Designing an antibody Fv against a PPOX class F420-dependent enzyme

The target was a PPOX class F420-dependent enzyme from Actinomycetes, or possibly one domain of it: MSEKLKDLLDSPVFGTVATLQPDGSPHQSVVWVGRDADDLFFVTGVDKRKIRNLRPDPRLSVSVNPPDEPYGYAVISGTARFESAGSRRRMDELAVKYTGLTYAEHNPEVYRSLPELVTVHLTPEKIAARFL

The starting antibody Fv was: VH: EVQLVESGGGLVQPGGSLRLSCAASGFTISQYNMHWVRQAPGKGLEWVAATNIQFGKSTYADSVKGRFTISADTSKNTAYLQMNSLRAEDTAVYYCARNKKGVVNVFAYWGQGTLVTVSS VL: DIQMTQSPSSLSASVGDRVTITCRASQSIYRYLAWYQQKPGKAPKLLIYSADRLQSGVPSRFSGSRSGTDFTLTISSLQPEDFATYYCQQVYSRLTFGQGTKVEIK

Here is the predicted structure of the unmutated complex.
Amino acid sequence: MSEKLKDLLDSPVFGTVATLQPDGSPHQSVVWVGRDADDLFFVTGVDKRKIRNLRPDPRLSVSVNPPDEPYGYAVISGTARFESAGSRRRMDELAVKYTGLTYAEHNPEVYRSLPELVTVHLTPEKIAARFL
Amino acid sequence: EVQLVESGGGLVQPGGSLRLSCAASGFTISQYNMHWVRQAPGKGLEWVAATNIQFGKSTYADSVKGRFTISADTSKNTAYLQMNSLRAEDTAVYYCARNKKGVVNVFAYWGQGTLVTVSS
Amino acid sequence: DIQMTQSPSSLSASVGDRVTITCRASQSIYRYLAWYQQKPGKAPKLLIYSADRLQSGVPSRFSGSRSGTDFTLTISSLQPEDFATYYCQQVYSRLTFGQGTKVEIK
């Protein structure tokens, strides 16, 4: 993973996640993305469509775009790995990146009512990037 | 060119109130987090308050919570710090600061400060 | 609040010396740490963000590192303009500063 891509992923850029539905059709959704060394992660509810899609078929891609370069993009593809433990802490880590506050500080009422969370990790198997 | 200019400092008695202003130019404050940081004479830096204008959320240091209110007027591109129930230990130079683009909470831009003296 | 223990509080050094300043966080703050330089009568200047990233326009003799909750600022060869006070700041939650390190000429 290049240094420019690491910088982009460390910024509050939104990621678009593509997953495959049981009938083979695509599903997309927007997430906050985080980086652990050369891996990506995002955090979401255990019952979200993207999670239901990834359990039987863990193939995914994540697309990100630099805000100041309209033709810039990176698409990172690989397979999902799940981590249940510590997903609220991971959500707090992401909230600071995107909002400047932990999730508990940002929206304490919603934080207390959050569903069970899961962390999806992605080790890049392919990277397509332009104009970063 | 990004500029931050603080104003509103002065001498005030304990228990008094004062409103500081931070006039911003070269950027639109609604797109950033705005902060206040203070430094007592001969002492270190102390973060005081932050506002994320886009999300309408504010946070405060424990030392000022309940007494200080950070706010913004986007039509004037200006952030404010309302200081009530002032104490001698609030005597400091007050800086406003803006985050580094793309990196929240990290202060890449600072004003020159305004002195608040709380004395009987 | 997250407490930042910065050390030393002051040091004396000569031009050309390697200077090391440390901060320890009272809990995990991940990489959410910044370093600032402040000269008398002036606002602080950002040196390092995200624990080890050099701010644009800052000389490469400045570097940052992290080991768990321990953070280090290093000046590899001290220059005359580097005599100043240095602060770490955790930028994770309620943004507390260390107490500062004054670097003085020996």
């Amino acid at each position: 993973m290049s240094e420019k891509l690491k910088d982009l992923l460390d910024s509050p850029v939104f990621g678009t996640v593509a997953t495959l539905q049981p009938d083979g059709s695509p599903h997309q959704s927007v997430v906050w993305v985080g980086r652990d060394a050369d891996d990506l992660f995002f955090v979401t509810g255990v019952d979200k469509r993207k999670i239901r899609n990834l359990r039987p078929d863990p193939r995914l891609s994540v697309s990100v775009n630099p805000p100041d370069e309209p033709y810039g993009y990176a698409v990172i593809s690989g397979t999902a790995r799940f981590e249940s433990a510590g997903s609220r802490r991971r959500m707090d880590e992401l909230a600071v990146k995107y909002t400047g506050l932990t999730y508990a500080e940002h929206n304490p009422e919603v934080y207390r009512s959050l569903p069970e969370l899961v962390t999806v990790h992605l080790t890049p198997e392919k990277i397509a990037a332009r104009f970063l | 060119e990004v500029q931050l200019v603080e104003s509103g400092g002065g001498l005030v008695q304990p228990g008094g109130s004062l409103r500081l202003s931070c006039a911003a130019s070269g950027f639109t404050i609604s797109q950033y987090n705005m902060h206040w940081v203070r430094q007592a004479p001969g002492k270190g830096l102390e973060w005081v308050a932050a506002t994320n204008i886009q999300f309408g959320k504010s946070t405060y240091a424990d030392s000022v919570k309940g007494r200080f209110t950070i706010s913004a007027d986007t039509s004037k591109n200006t952030a404010y710090l309302q200081m009530n129930s002032l104490r001698a230990e609030d005597t400091a130079v007050y800086y406003c600061a803006r985050n580094k683009k793309g990196v929240v909470n990290v202060f890449a831009y600072w004003g020159q400060g305004t002195l608040v003296t709380v004395s009987s | 609040d997250i407490q930042m223990t910065q050390s030393p509080s002051s040091l004396s050094a000569s031009v050309g010396d390697r200077v090391t300043i440390t901060c320890r966080a009272s809990q995990s703050i991940y990489r959410y740490l910044a370093w600032y330089q402040q000269k008398p009568g002036k606002a602080p200047k950002l040196l390092i963000y995200s624990a080890d990233r050099l701010q644009s326009g800052v000389p490469s003799r400045f570097s940052g590192s992290r080991s768990g909750t321990d953070f280090t600022l290093t000046i590899s060869s001290l220059q005359p303009e580097d005599f100043a006070t240095y602060y770490c700041q955790q930028v994770y939650s309620r943004l507390t500063f260390g107490q500062g390190t004054k670097v003085e000429i020996k």

The site centered on target residues R89 to H106, two helical segments joined by a loop containing G100, L101 and T102. The heavy chain mainly faced that loop, while the light chain met the helices and an acidic patch at target E3, D7 and D10. Numbering is sequential along each chain and follows no antibody scheme. All structures and binding effects were computed, and none was measured. Each round edited the incumbent, the best design up to that point.

1. The first edit was light-chain R31→K in CDR-L1, where the arginine formed a salt bridge with target D10. The variant came out behind in the prediction, and the starting design stayed. No reliable binding pose emerged, so the contacts could not explain why keeping the positive charge was insufficient.

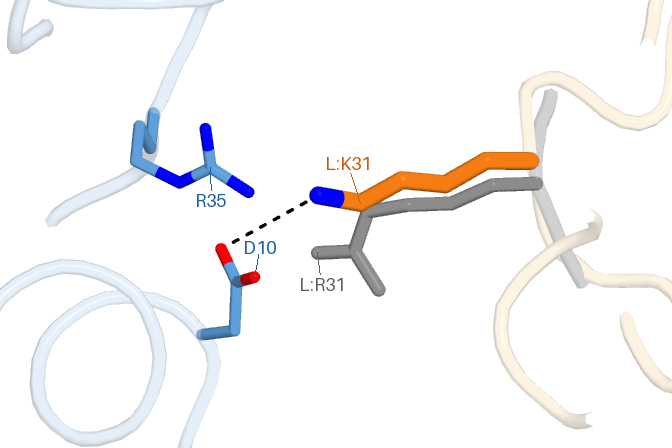
Light-chain R31→K, with the old side chain in gray, the new one in orange, and target D10 and R35 in blue. Here and below, any dashes link polar atoms that lie close in one sampled model; the text follows the consensus of the predictions, so the two can differ.

2. Light-chain Y30→F removed the hydroxyl from a CDR-L1 ring resting against target E93. The edit was predicted to stabilize the complex greatly and was carried forward. F30 lay against both target R89 and E93, while light-chain R31 lost its salt bridge to target D10. The plain ring may have fitted better along the nonpolar stems of R89 and E93.

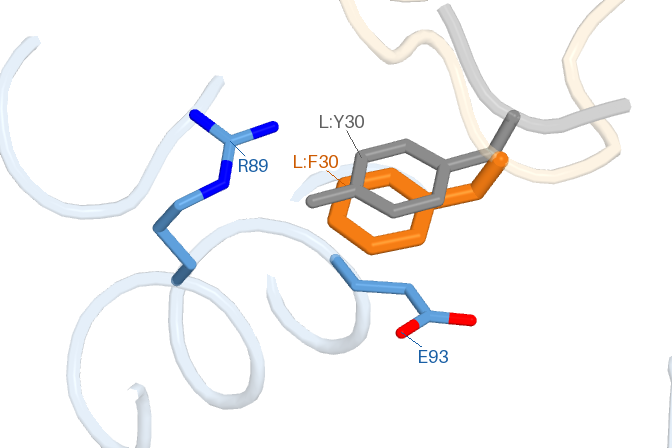
Light-chain Y30→F beside target R89 and E93.

3. Light-chain R31→H and V91→P were made together. R31 sat near the like-charged target R35, and V91, in CDR-L3, grazed target V96. The pair fell far behind the incumbent in the prediction and was dropped. Its placement was uncertain. Proline may have distorted the loop, but neither edit was tested alone.

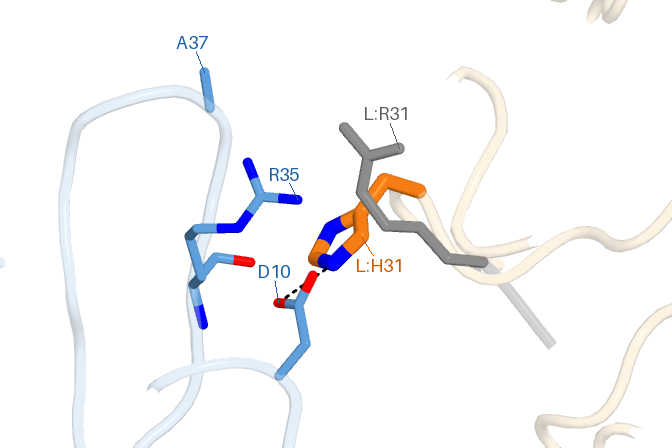
Light-chain R31→H with target D10, R35 and A37.

4. Heavy-chain N105→Q accompanied light-chain F30→V. N105, in CDR-H3, nestled against target G100 and hydrogen-bonded to its backbone, while F30 covered target R89 and E93. A large destabilization was predicted, and the incumbent stood. There was no dependable pose to inspect. Glutamine may have overshot the backbone bond, or valine may have offered too little surface.

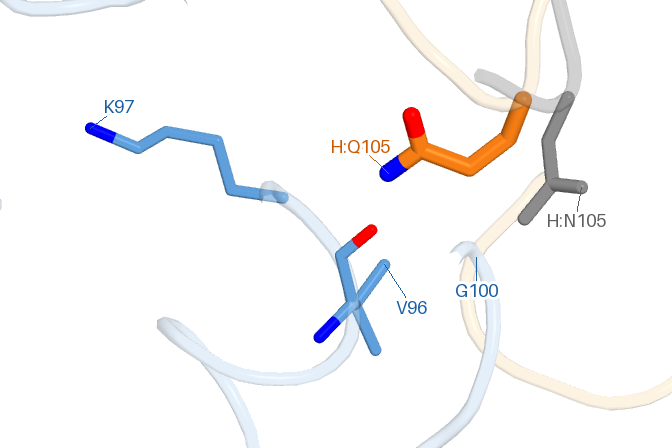
Heavy-chain N105→Q with target V96, K97 and G100.

5. Heavy-chain V104→G removed a CDR-H3 side chain that pressed against target K97 and G100. This variant came out far behind in the prediction and was discarded. It could not be placed with confidence. Glycine probably gave up nonpolar contact at the end of the target helix and made the antibody loop more flexible.

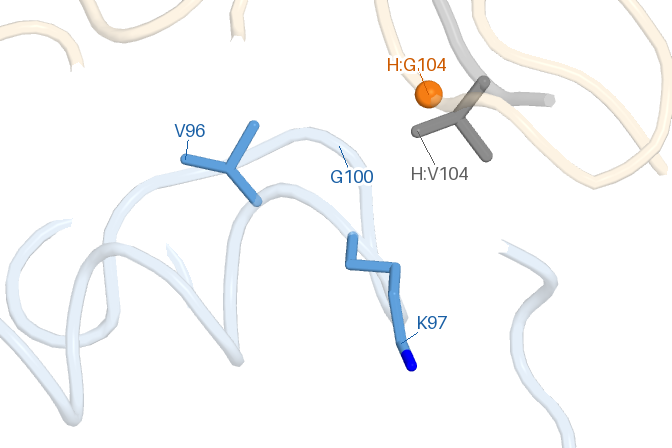
Heavy-chain V104→G with target V96, K97 and G100.

6. Heavy-chain V103→S changed the neighboring residue, which had no consistent contact with the target. The prediction put it about level with the incumbent, so valine stayed. Serine found no lasting partner either, and light-chain Y92 lost its contact with target D92. Position 103 apparently contributed little to the interface, despite belonging to a contacting loop.

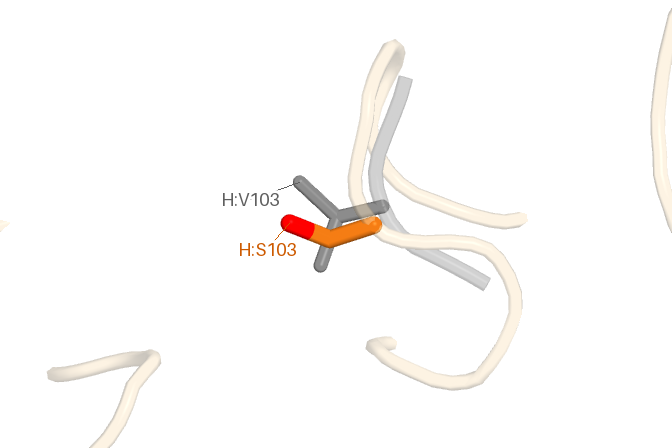
Heavy-chain V103→S, with no target residue close enough to be drawn.

7. Light-chain F30→Y restored the hydroxyl on the ring beside target R89 and E93, and light-chain S93→R replaced a CDR-L3 serine hydrogen-bonded to target E105. Together they were predicted to destabilize the complex severely, and neither was kept. No clear pose resulted. Round 2 suggested a cost for the reversal, but arginine's share was unknown.

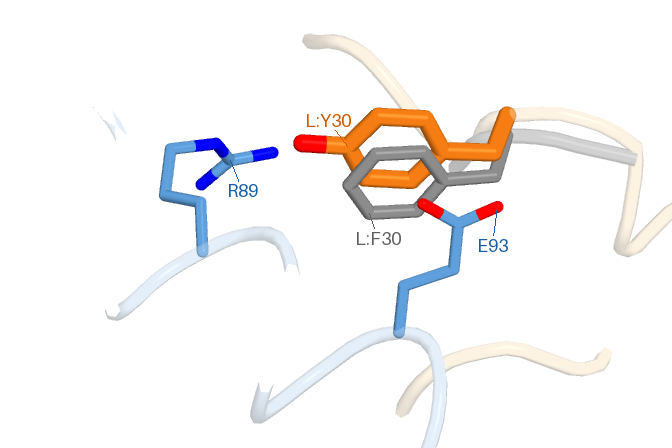
Light-chain F30→Y near target R89 and E93, with the variant laid onto the earlier design's pose.

8. Light-chain S93→K, made alone, put a positive charge in place of the hydroxyl bonded to target E105. The prediction left it far behind, and serine remained. The binding geometry was unresolved. Although lysine can pair with glutamate, the long side chain may not have fitted here, which could also apply to arginine in round 7.

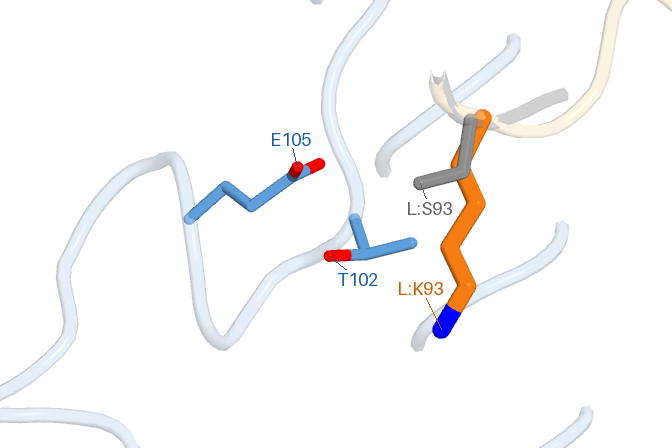
Light-chain S93→K with target T102 and E105.

9. Light-chain R53→H altered a CDR-L2 arginine that formed salt bridges with target E3, D7 and D10 and lay near target R35. Predicted stability was essentially unchanged, and the incumbent was retained. Histidine made just a hydrogen bond to D10. Relief of the repulsion from R35 may have offset the lost bridges, or those bridges may have been worth little.

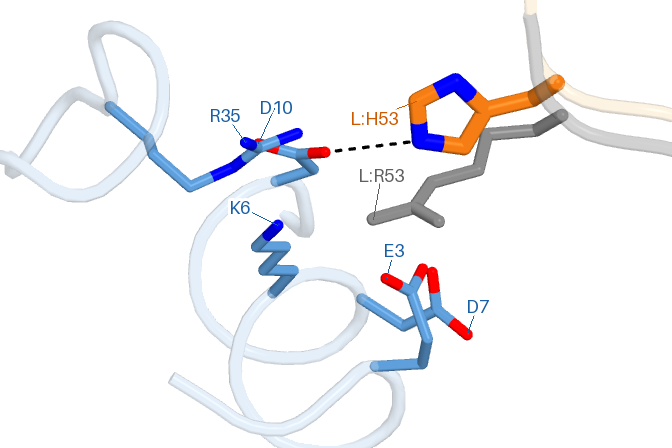
Light-chain R53→H among target E3, K6, D7, D10 and R35.

10. Light-chain F30→W and Y32→R changed two CDR-L1 rings. F30 touched target R89 and E93, while Y32 lay across target E93, V96 and K97 and hydrogen-bonded to the backbone of E93 and K97. The variant came out far behind in the prediction and was set aside. It lacked a trustworthy pose. Tryptophan's bulk, the loss of the tyrosine, or both could have been responsible.

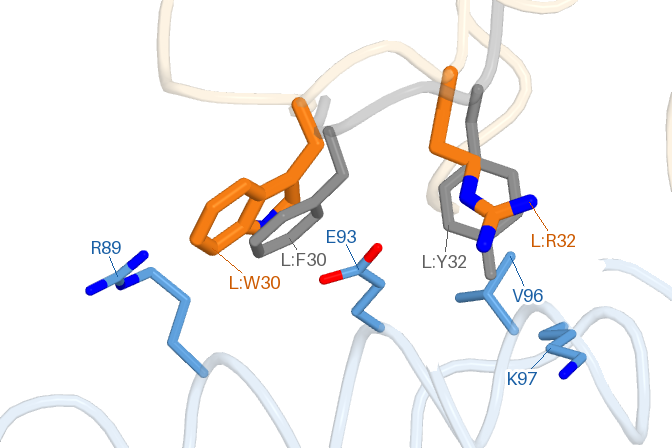
Light-chain F30→W and Y32→R with target R89, E93, V96 and K97.

11. Heavy-chain T59→G removed a CDR-H2 side chain that only brushed target L101. The edit was predicted to destabilize the complex greatly, so threonine stayed. Glycine made no persistent contact, and heavy-chain N105 lost its close fit against target G100. Threonine may have supported the shape of the binding surface more than it contributed directly.

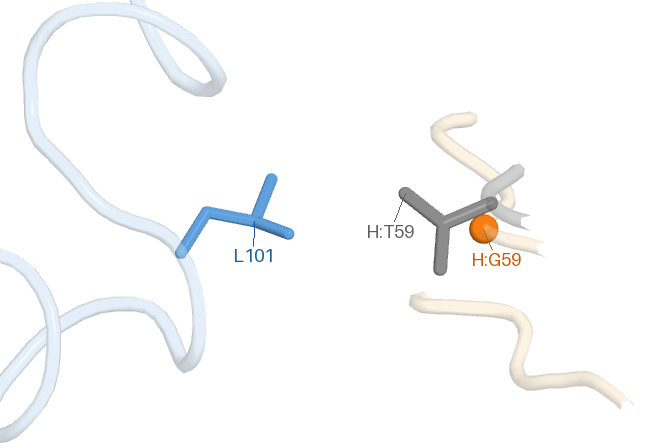
Heavy-chain T59→G near target L101.

12. Heavy-chain K57→R was combined with light-chain Y92→N. K57, in CDR-H2, leaned on target L101, and Y92, in CDR-L3, spanned target D92, V96 and T102. In the prediction the incumbent remained far ahead. The variant had no well-defined pose. Losing the broad ring was a plausible cause, though its effect could not be separated from the heavy-chain edit.

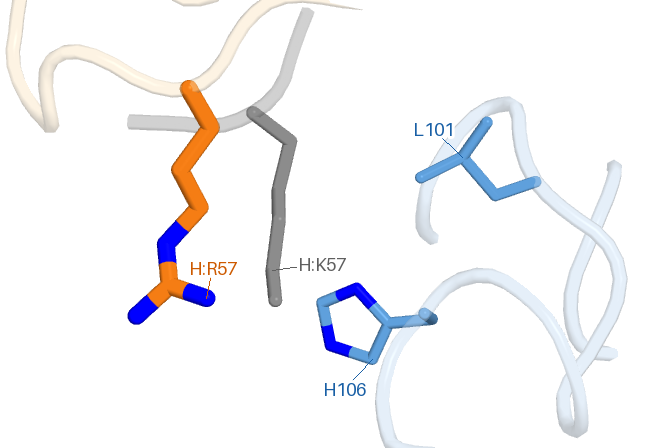
Heavy-chain K57→R near target L101 and H106, with the variant laid onto the earlier design's pose.

13. Light-chain Y32→L and Y92→V replaced two rings that both touched target V96, with Y32 also bonding to the backbone of target E93 and K97. Strong destabilization was predicted, and both edits were dropped. No convincing arrangement was found. Smaller branched side chains probably could not reproduce the rings' reach, and leucine offered no hydroxyl for hydrogen bonding.

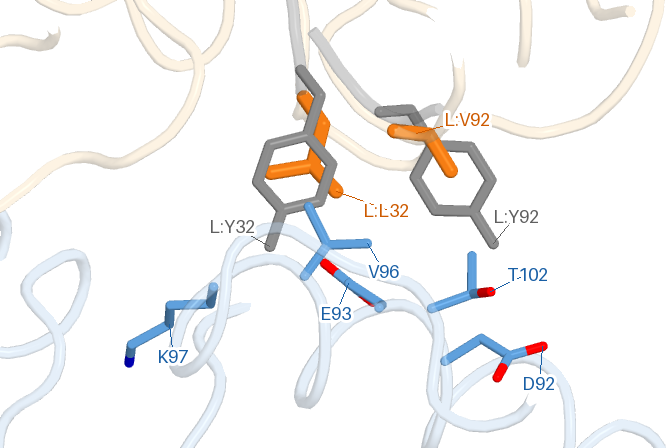
Light-chain Y32→L and Y92→V with target D92, E93, V96, K97 and T102.

14. Heavy-chain N105→S shortened the residue bonded to the backbone of target G100, while light-chain S28→E added a charge where CDR-L1 skimmed target R89. This pair came out far behind in the prediction and was not kept. Its pose was unreliable. Serine may have been too short for the backbone bond, but the glutamate could also have contributed.

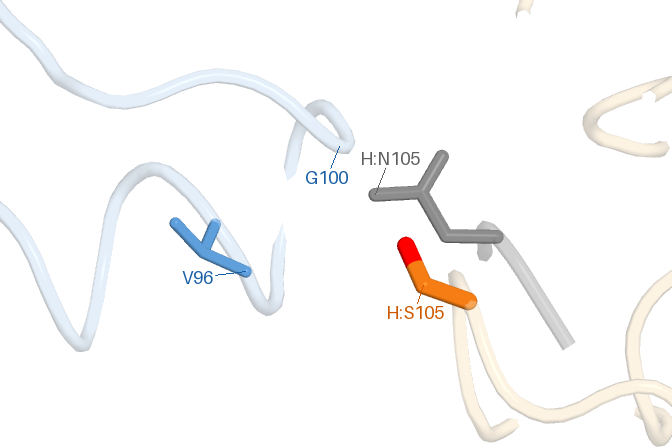
Heavy-chain N105→S with target V96 and G100.

15. Heavy-chain N52→Y came with light-chain Y92→F. N52, in CDR-H2, hydrogen-bonded to the backbone of target T99, and Y92 covered target D92, V96 and T102. The pair was predicted to stabilize the complex greatly, and the variant became the incumbent. Y52 bonded to the backbone of target G100 and lay against G100 and L101. F92 kept the old ring's contacts, and heavy-chain V104 gained contact with target V96. Fuller coverage of the target loop probably helped, although neither edit could be credited alone.

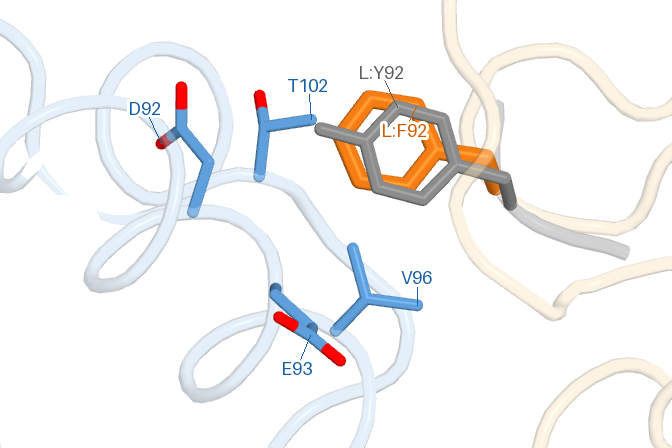
Light-chain Y92→F with target D92, E93, V96 and T102.

16. Light-chain Y32→F and F92→L were applied to the new incumbent. Y32 touched target E93 and V96 and bonded to the backbone of E93 and K97, while F92 spanned target D92, V96 and T102. The variant came out behind in the prediction and was discarded. F32 contacted E93, V96 and K97 without the hydrogen bonds, and L92 reached only V96. Either loss may have mattered, even though light-chain R31 regained its salt bridge to target D10.

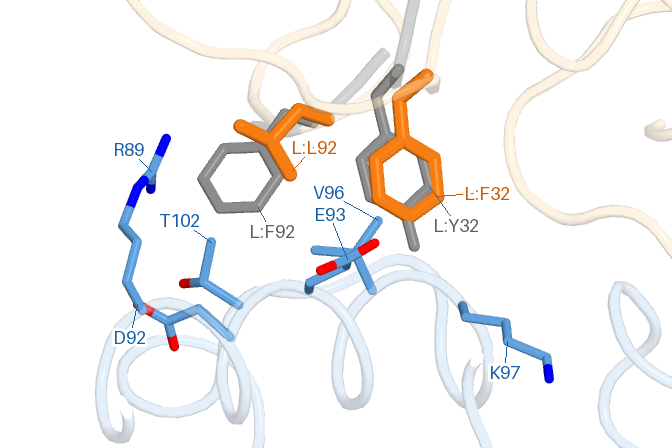
Light-chain Y32→F and F92→L with target R89, D92, E93, V96, K97 and T102.

The best design came from round 15 and finished far ahead of the start in the prediction, with a confidently modelled interface. It carried heavy-chain N52→Y and light-chain Y30→F and Y92→F: VH: EVQLVESGGGLVQPGGSLRLSCAASGFTISQYNMHWVRQAPGKGLEWVAATYIQFGKSTYADSVKGRFTISADTSKNTAYLQMNSLRAEDTAVYYCARNKKGVVNVFAYWGQGTLVTVSS VL: DIQMTQSPSSLSASVGDRVTITCRASQSIFRYLAWYQQKPGKAPKLLIYSADRLQSGVPSRFSGSRSGTDFTLTISSLQPEDFATYYCQQVFSRLTFGQGTKVEIK

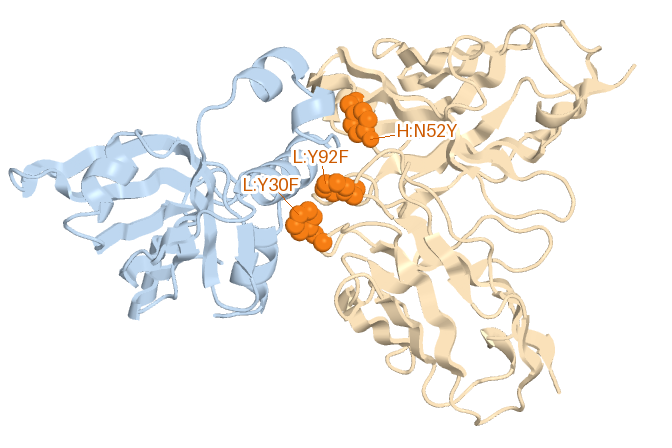
The final complex, with the target in pale blue, the binder in pale orange, and side chains that differ from the start as orange spheres.

Along the target helix from R89 to K97, the predictions favored aromatic rings: phenylalanine at light-chain 30, tyrosine with its backbone-bonding hydroxyl at light-chain 32, and phenylalanine or tyrosine at light-chain 92. Around target G100 and L101, they favored close packing and backbone hydrogen bonds, supplied by the aromatic Y52, nonpolar V104 and amide N105 of the heavy chain, with heavy-chain T59 as a likely support. Opposite target E105, they favored a small serine at light-chain 93. The preferences at heavy-chain 52 and 105 and light-chain 32 and 92 rested on paired edits and were therefore less certain.

The predictions disfavored glycine at heavy-chain 59 or 104, long positive side chains at light-chain 93, lysine in place of light-chain R31, and every combination that replaced a contacting light-chain ring with a nonaromatic residue. Heavy-chain V103→S and light-chain R53→H were tolerated. Overall, predicted binding seemed to depend more on a close fit to the target's helix and loop than on salt bridges to its acidic patch.